# Mutating a minibinder against a dinitrogenase iron-molybdenum cofactor biosynthesis domain-containing protein

The starting design was a 68-residue helical minibinder that lay with its second helix against the target, a dinitrogenase iron-molybdenum cofactor biosynthesis domain-containing protein.

Target sequence: MNVRFVVPVSDDRGADAQLSQHFGRAPFYAVIDLNEEGRVISQETIANTSEHFGGAGVPPDRILQLKPKALITYGLGSKALRIFQDAGVAVLRTEANTVKEVIKAYNNNELQELTQGCHHARHH

Starting design: GIRRLIDRLFRIIDRYNLPLKFRVEMRALEKIFMALERERAPRRAFRRLLNALQAVEREIEEEVRRSQ

Predicted complex (target, then binder):
């Protein structure tokens, strides 16, 4: 089972990119595909084309067009969170500073899901 | 049924604290199931979903053995 996840980032330095503090206003988004063994099979950085840093955020629908199975971020607004959860996209909270650290934390089972999921209160 | 299988697999993931890839995959499969129910999809679509769930079940069972 391969996984694609999206990470909001502040720059385009690939694995060394710093995570953005704000999901919707991130200047870039890292798109990472891992194989079932947790190895990176694709890594791409997409610029936020809205251009207005500090204005309107990226619509969740644009992120959904990338077909991620997960988002990994410091935090996310409640409206956006619900949209991603309703689409079957897991939202995982991280404290990591870089994309490579996020990948390691994901593979080491060190991230927490932000919600209990659709009708299952079994996340702990 | 499929609902019971989904519920059981989430319980196993939680009980054994299995890697996040299993939780992420199960979230995606659960949403497919809910969509198929909502759309009153044909039996063949549910059979395809069951096959995918059983493949994940086999991987979960292997992971539990590896953690023993």
């Amino acid at each position: 089972m391969n996984v694609r996840f999206v990470v909001p980032v502040s720059d385009d330095r690939g694995a060394d990119a710093q995570l953005s503090q704000h999901f919707g206003r991130a200047p870039f988004y890292a798109v990472i595909d891992l194989n079932e063994e947790g190895r990176v099979i694709s890594q791409e950085t997409i610029a936020n084309t809205s251009e207005h840093f500090g204005g309107a955020g990226v619509p969740p629908d644009r992120i959904l067009q990338l077909k991620p199975k997960a988002l990994i971020t410091y935090g996310l607004g409640s409206k956006a969170l619900r949209i991603f959860q309703d689409a079957g996209v897991a939202v995982l909270r991280t404290e990591a500073n870089t994309v490579k650290e996020v990948i390691k934390a994901y593979n080491n089972n060190e991230l927490q899901e932000l919600t209990q999921g659709c009708h299952h209160a079994r996340h702990h | 049924g499929i609902r019971r299988l989904i519920d059981r697999l989430f319980r196993i993931i939680d009980r054994y604290n299995l890697p996040l890839k299993f939780r992420v995959e199960m979230r995606a499969l659960e949403k497919i199931f809910m969509a198929l129910e909502r759309e009153r999809a044909p039996r063949r679509a549910f059979r395809r979903l069951l096959n995918a769930l059983q493949a994940v079940e086999r991987e979960i069972e292997e992971e539990v053995r590896r953690s023993q």

Binder Leu20 nestled among target Leu92, Tyr106, Asn109 and Leu111, while binder Val24 rested on target Lys69 and Ala70. Salt bridges joined binder Asp7, Glu25 and Arg27 to target Arg122, Lys69 and Glu113, respectively. Binder Phe22, Glu25 and Glu59 gathered around target Met1.

All structures and effects on binding described here were computed, not measured. Each mutant was built from the best design so far and compared with it, and only predicted improvements were carried forward.

## Glu25 to Phe

This mutant was predicted to associate about as readily as the starting design. Phenylalanine gave up the salt bridge but touched target Met1, Val3 and Lys69, so added packing may have offset the lost charge pair.

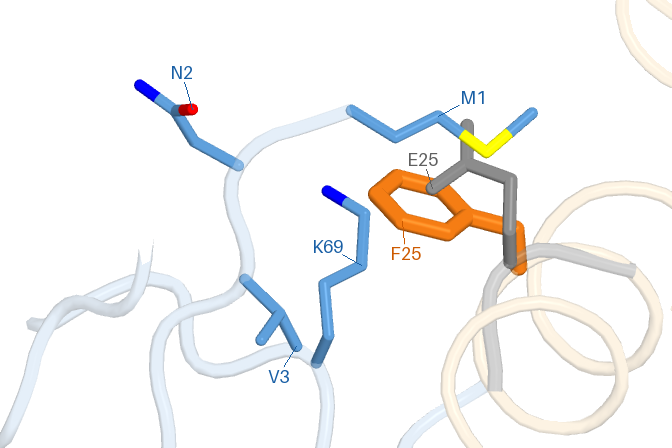
Glu25 to Phe, with the old side chain gray, the new one orange, and target Met1, Val3 and Lys69 blue. Throughout, dashed lines are the polar contacts of just the one model drawn; only those that persist from model to model count as bonds in the text.

## Lys21 to Leu

The Leu21 mutant behaved as a poorer binder in the prediction. Lysine had hydrogen-bonded to the backbone of target Glu36. Leucine, whose side chain cannot do so, leaned on target Val3 and Glu36, apparently an inadequate exchange.

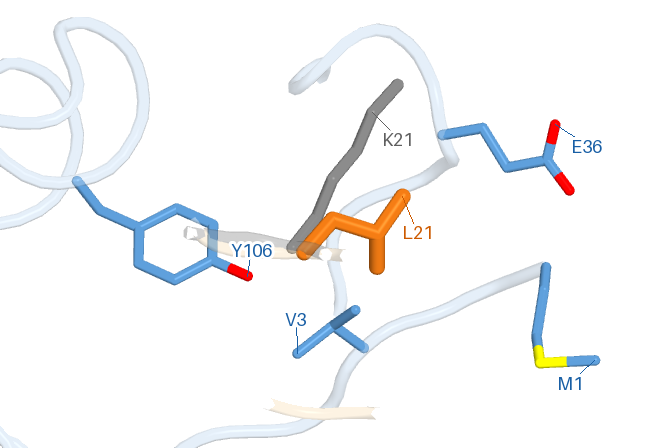
Lys21 to Leu beside target Val3 and Glu36.

## Ala28 to His, Glu59 to Leu and Glu63 to Ala

Predicted binding improved, and all three mutations were kept. Ala28 had only grazed target Gly88, whereas histidine reached target Lys69. On the third helix, Leu59 preserved the contact with target Met1 while removing a negative charge near target Glu36, plausibly easing repulsion. Position 63 made no lasting contact, and binder Lys21 gained one with target Met1. No single mutation could be credited.

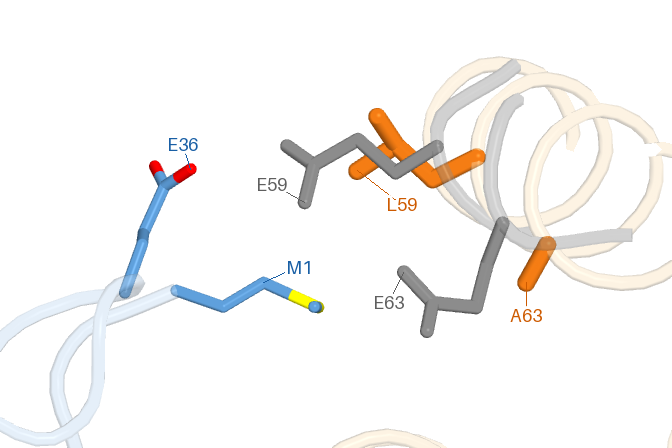
Glu59 to Leu and Glu63 to Ala, with target Met1 and Glu36.

## Asp14 to Lys, His28 to Ala and Ser67 to Arg

This mutant was expected to associate less readily than the best design so far. Ala28 lost histidine's contact with target Lys69. Positions 14 and 67 had no stable target contact before or after, although their altered charges could also have mattered.

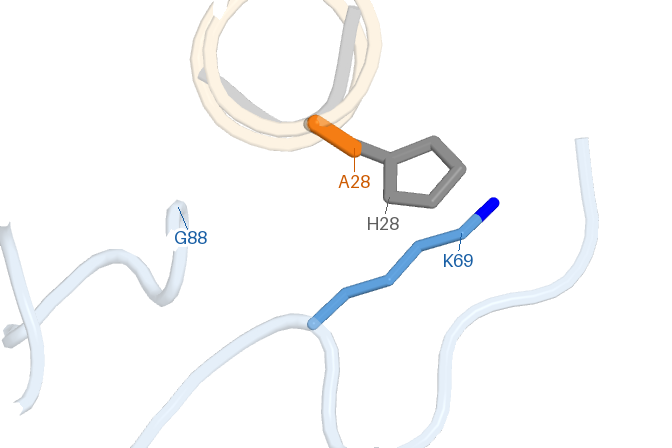
His28 to Ala beside target Lys69 and Gly88.

## Glu25 to Phe in the new background

This time the Phe25 mutant was modelled as a weaker binder. It again lost the salt bridge to target Lys69, but now lacked the possibly compensating contact with target Val3. Contacts gained elsewhere, with target His120 and Glu113, apparently fell short.

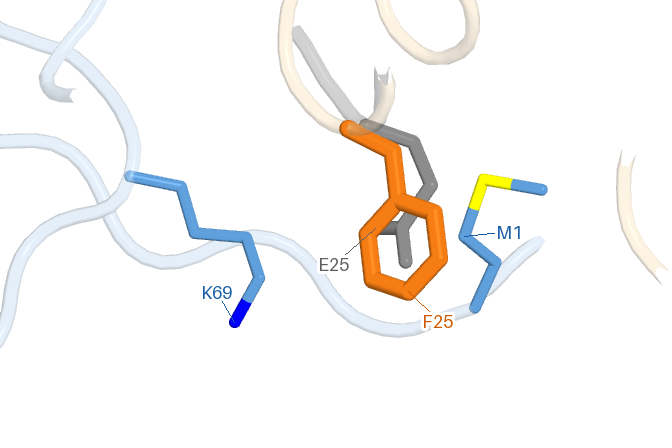
Glu25 to Phe beside target Met1 and Lys69.

## Phe10 to Tyr, Leu20 to Phe and Arg23 to Phe

Computed binding was severely impaired, and the binder sat differently. Phe20 made its backbone hydrogen bond to target Glu113 instead of Asn109. Phe23 lost arginine's salt bridge to target Glu113 and lay against Met1, Val3 and Lys69, while binder Tyr10 also met target Met1. The new rings may have been incompatible with the original fit.

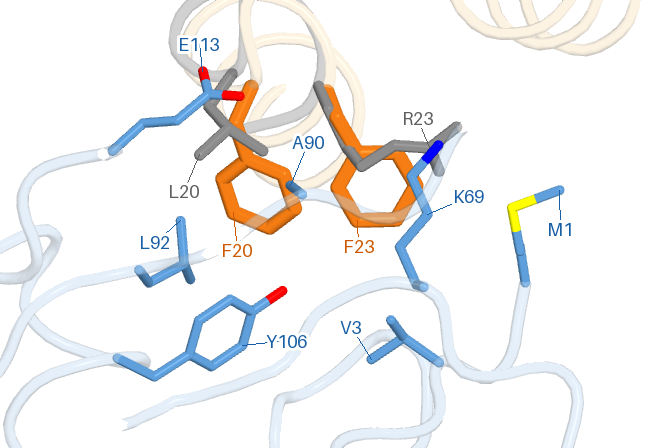
Leu20 to Phe and Arg23 to Phe near target Lys69, Tyr106 and Glu113, with the old binder laid onto the new pose.

## Val24 to Leu

The Leu24 mutant was predicted to associate less readily. The longer side chain kept target Ala70 and reached Tyr106, but both it and binder His28 lost touch with target Lys69, suggesting that extra bulk disturbed the helix's seating.

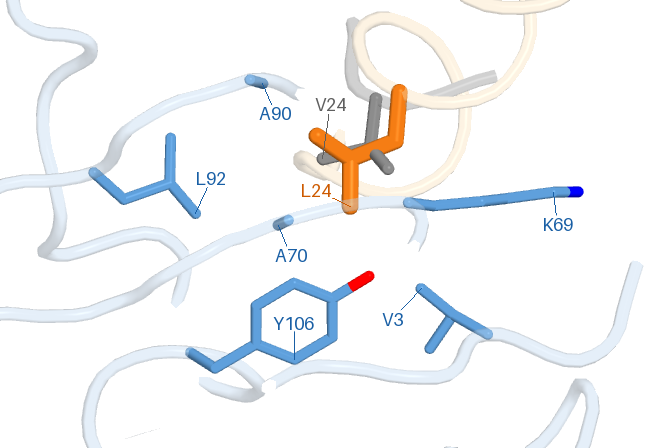
Val24 to Leu among target Lys69, Ala70 and Tyr106.

## Asn17 to Gly, Leu20 to Gln and Val24 to Asp

This mutant behaved as a much poorer binder in the calculation, which yielded no reliable pose. Polar and charged groups replaced two nonpolar interface residues and were probably costly to bury. Glycine may also have loosened the loop that had hydrogen-bonded to target Asn109.

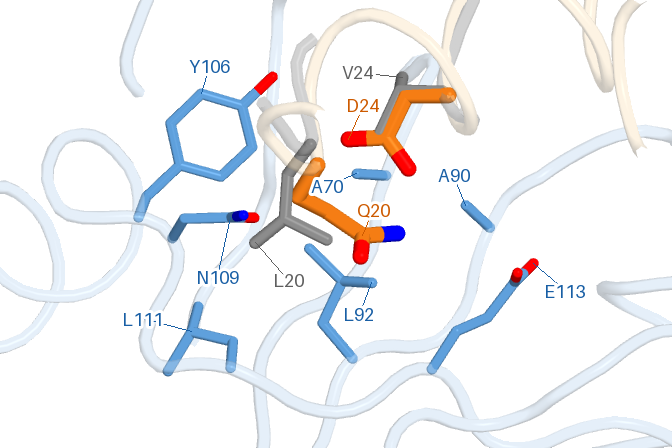
Leu20 to Gln and Val24 to Asp, laid onto the earlier pose near target Ala70, Leu92 and Tyr106.

## Val24 to Ile

Predicted binding was impaired. Isoleucine retained target Lys69 and Ala70 and added Val3 and Tyr106, so the contacts alone did not explain the result. As with leucine, one extra carbon may have been too much.

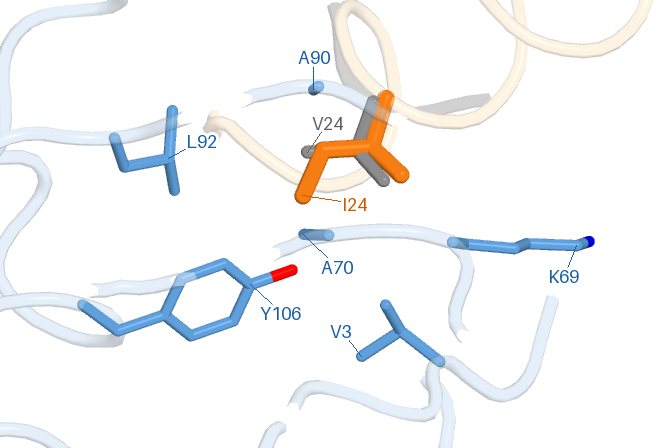
Val24 to Ile among target Val3, Lys69, Ala70 and Tyr106.

## His28 to Ser

The Ser28 mutant was expected to associate about as readily as the best design so far. Serine lost target Lys69 and merely brushed Gly88, suggesting that histidine's contact was dispensable here.

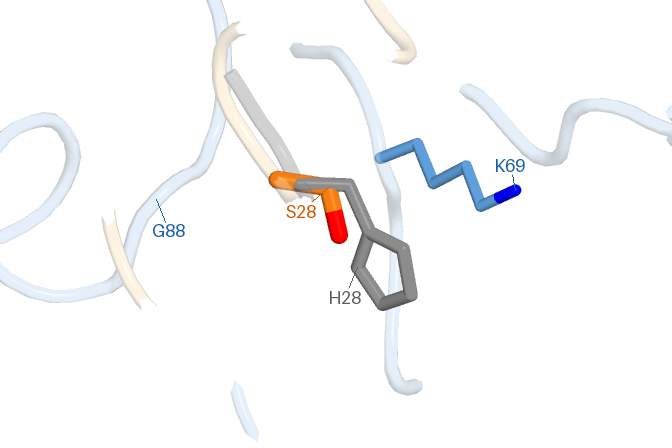
His28 to Ser beside target Lys69 and Gly88.

## Arg27 to Met

The Met27 mutant was modelled as an improved binder and was carried forward. This second-helix position traded a salt bridge with target Glu113 for packing against target Ala90. Binder Asn17 and Leu18 lost their backbone hydrogen bonds to target Asn109, and binder Leu20 lost target Tyr106. Covering a nonpolar patch may have outweighed these losses.

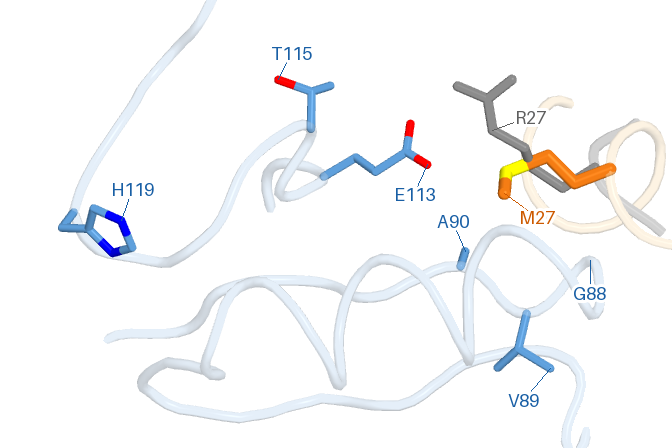
Arg27 to Met beside target Ala90 and Glu113.

## Val24 to Trp

Computed binding was greatly impaired, and no dependable pose emerged. Valine had fitted against target Lys69, where the much larger indole ring probably lacked room.

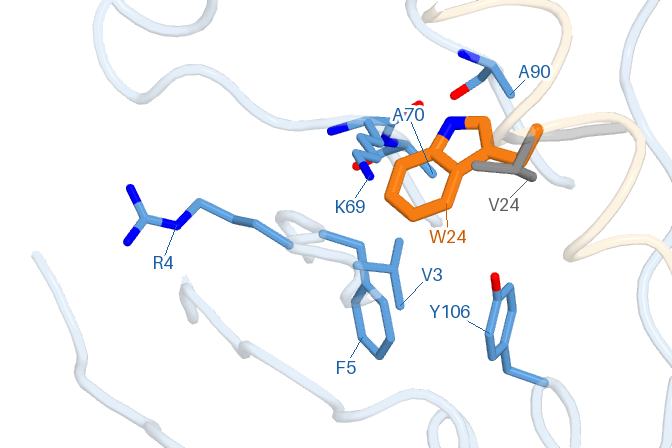
Val24 to Trp, laid onto the earlier pose near target Lys69, Ala70 and Tyr106.

## Pro19 to Ile, Arg23 to His and Met27 to Thr

This mutant was predicted to associate far less readily and could not be placed with confidence. It removed the arginine paired with target Glu113, the methionine covering target Ala90 and a loop proline that may have steadied the second helix. Any of these could have contributed.

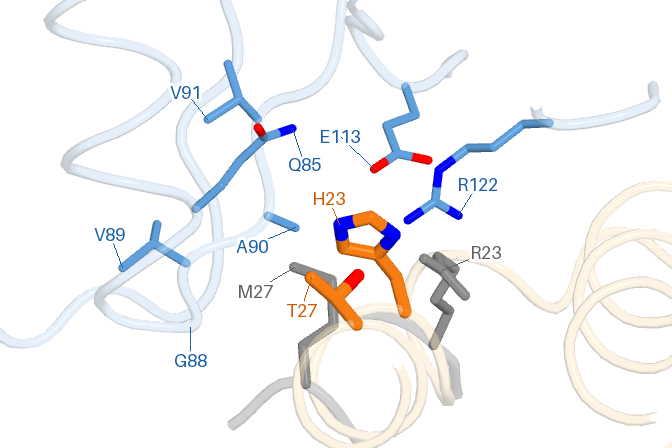
Arg23 to His and Met27 to Thr, with target Ala90 and Glu113.

## Lys21 to Glu, Phe22 to Tyr and Glu25 to Arg

In the prediction, this mutant behaved as a severely compromised binder, with no trustworthy pose. In the earlier arrangement, Glu21 would have faced target Glu36 and Arg25 target Lys69, both potentially repulsive pairings. Tyr22 would have added a hydroxyl near target Met1.

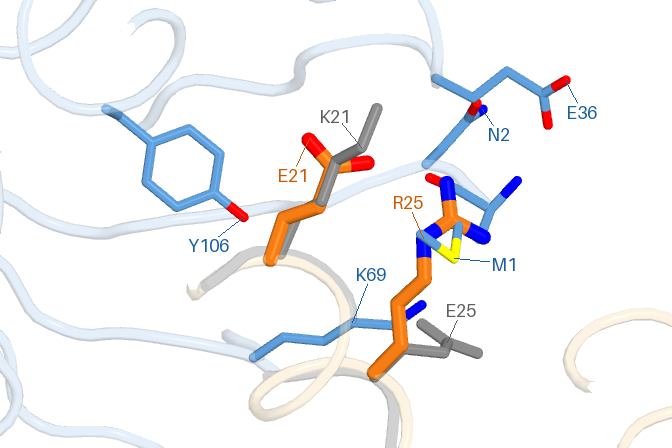
Lys21 to Glu and Glu25 to Arg, laid onto the earlier pose near target Glu36 and Lys69.

## His28 to Ala, Pro42 to Ser and Ala63 to Glu

Predicted binding fell sharply. The contacts offered no explanation: Ala28 still touched target Lys69, and positions 42 and 63 made no persistent contact. An effect on the binder's own shape or charge was possible.

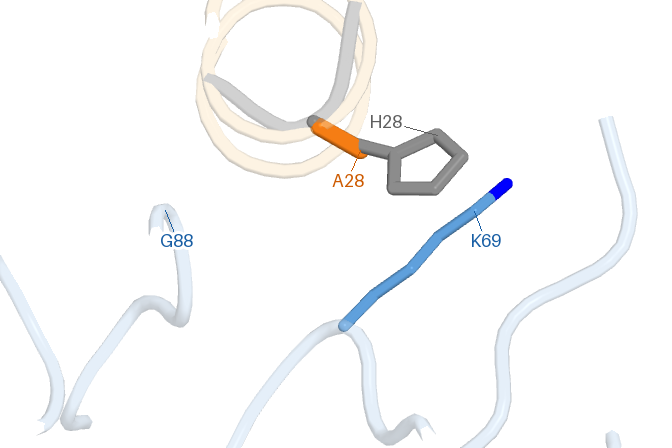
His28 to Ala beside target Lys69 and Gly88.

## Lys31 to Gly

The Gly31 mutant was expected to associate more readily and became the best design so far. Lysine had hydrogen-bonded to the backbone of target Asp86 and lain against Ala87 and Gly88, which glycine only skimmed. Binder Leu20 regained target Tyr106 and lost Leu111, so removing the side chain may have let the second helix settle differently.

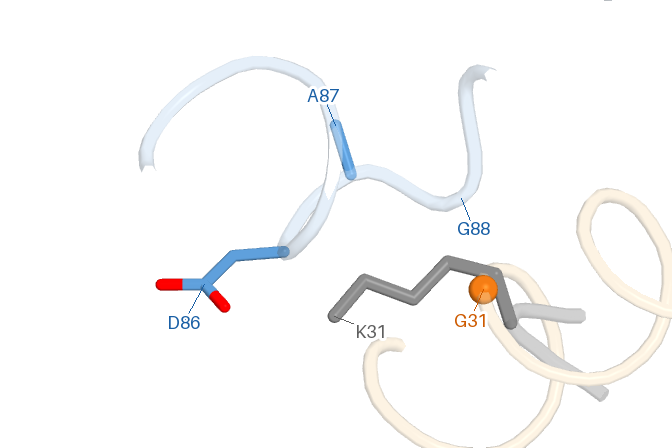
Lys31 to Gly beside target Asp86, Ala87 and Gly88.

## Met27 to Phe

The Phe27 mutant was modelled as a roughly equivalent binder, so methionine stayed. The ring kept target Ala90 and added Glu113, Cys118 and His120, suggesting that the shared Ala90 contact mattered more than extra reach.

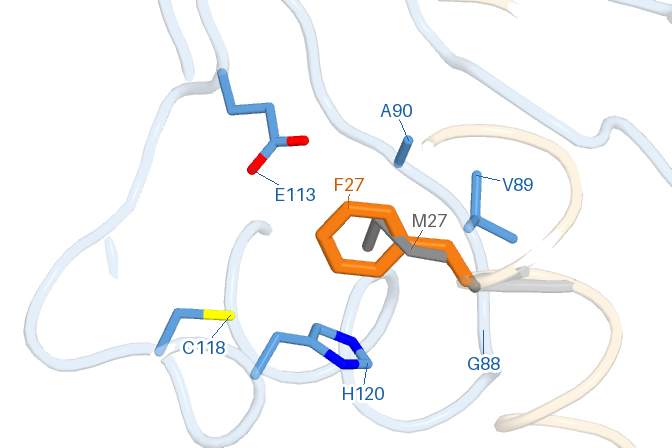
Met27 to Phe among target Ala90, Glu113, Cys118 and His120.

## Arg23 to Glu, His28 to Asn and Leu59 to Val

Computed binding was heavily impaired, leaving the pose uncertain. Glu23 put a like charge where arginine had paired with target Glu113, a plausible cause. The smaller Asn28 and Val59 may also have weakened packing against target Lys69 and Met1.

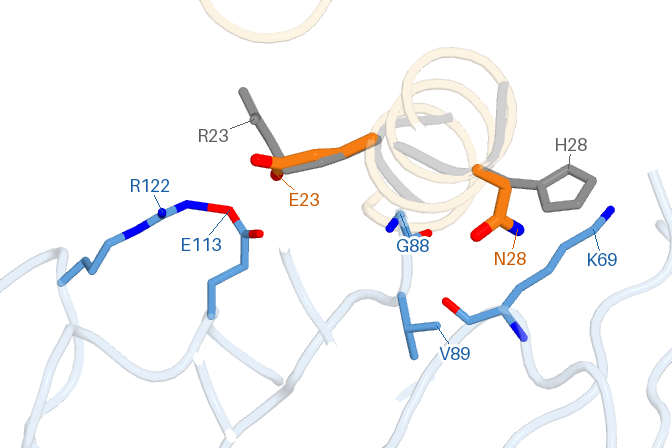
Arg23 to Glu and His28 to Asn, laid onto the earlier pose near target Lys69 and Glu113.

## The final design and what the target wants

The best design overall combined Arg27 to Met, Ala28 to His, Lys31 to Gly, Glu59 to Leu and Glu63 to Ala. Its predicted binding was far better than that of the start, and its interface was modelled with confidence.

Final design: GIRRLIDRLFRIIDRYNLPLKFRVEMMHLEGIFMALERERAPRRAFRRLLNALQAVERLIEEAVRRSQ

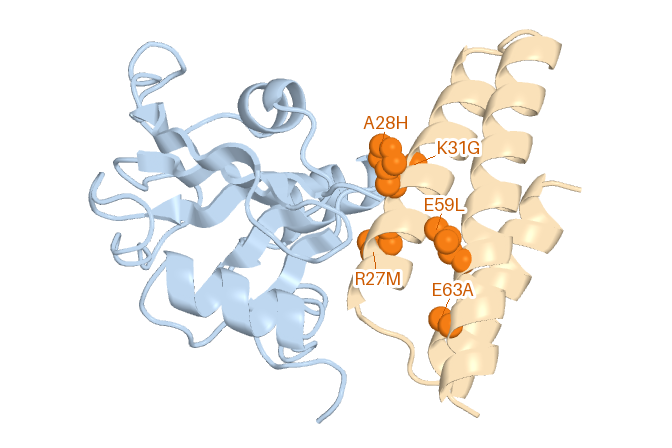
The final complex, with the target pale blue, the binder pale orange and side chains that differ from the start as orange spheres.

The predictions favored an interface carried by the binder's second helix. Its nonpolar center had leucine at 20 against target Leu92 and Tyr106, a compact valine at 24 against target Lys69, and methionine or phenylalanine at 27 over target Ala90. Binder Phe22 and Leu59 covered target Met1. Around these, binder Lys21 hydrogen-bonded to the backbone of target Glu36, and binder Arg23 and Glu25 paired with target Glu113 and Lys69. Glycine was preferred to lysine at 31, while position 28 accepted histidine or serine.

The predictions disfavored enlarging Val24 or replacing Lys21 with leucine. Combinations that made the nonpolar center polar, replaced Arg23 or reversed the charges at 21 and 25 fared very poorly, although their individual mutations were not isolated. Additional contacts alone did not ensure better predicted binding.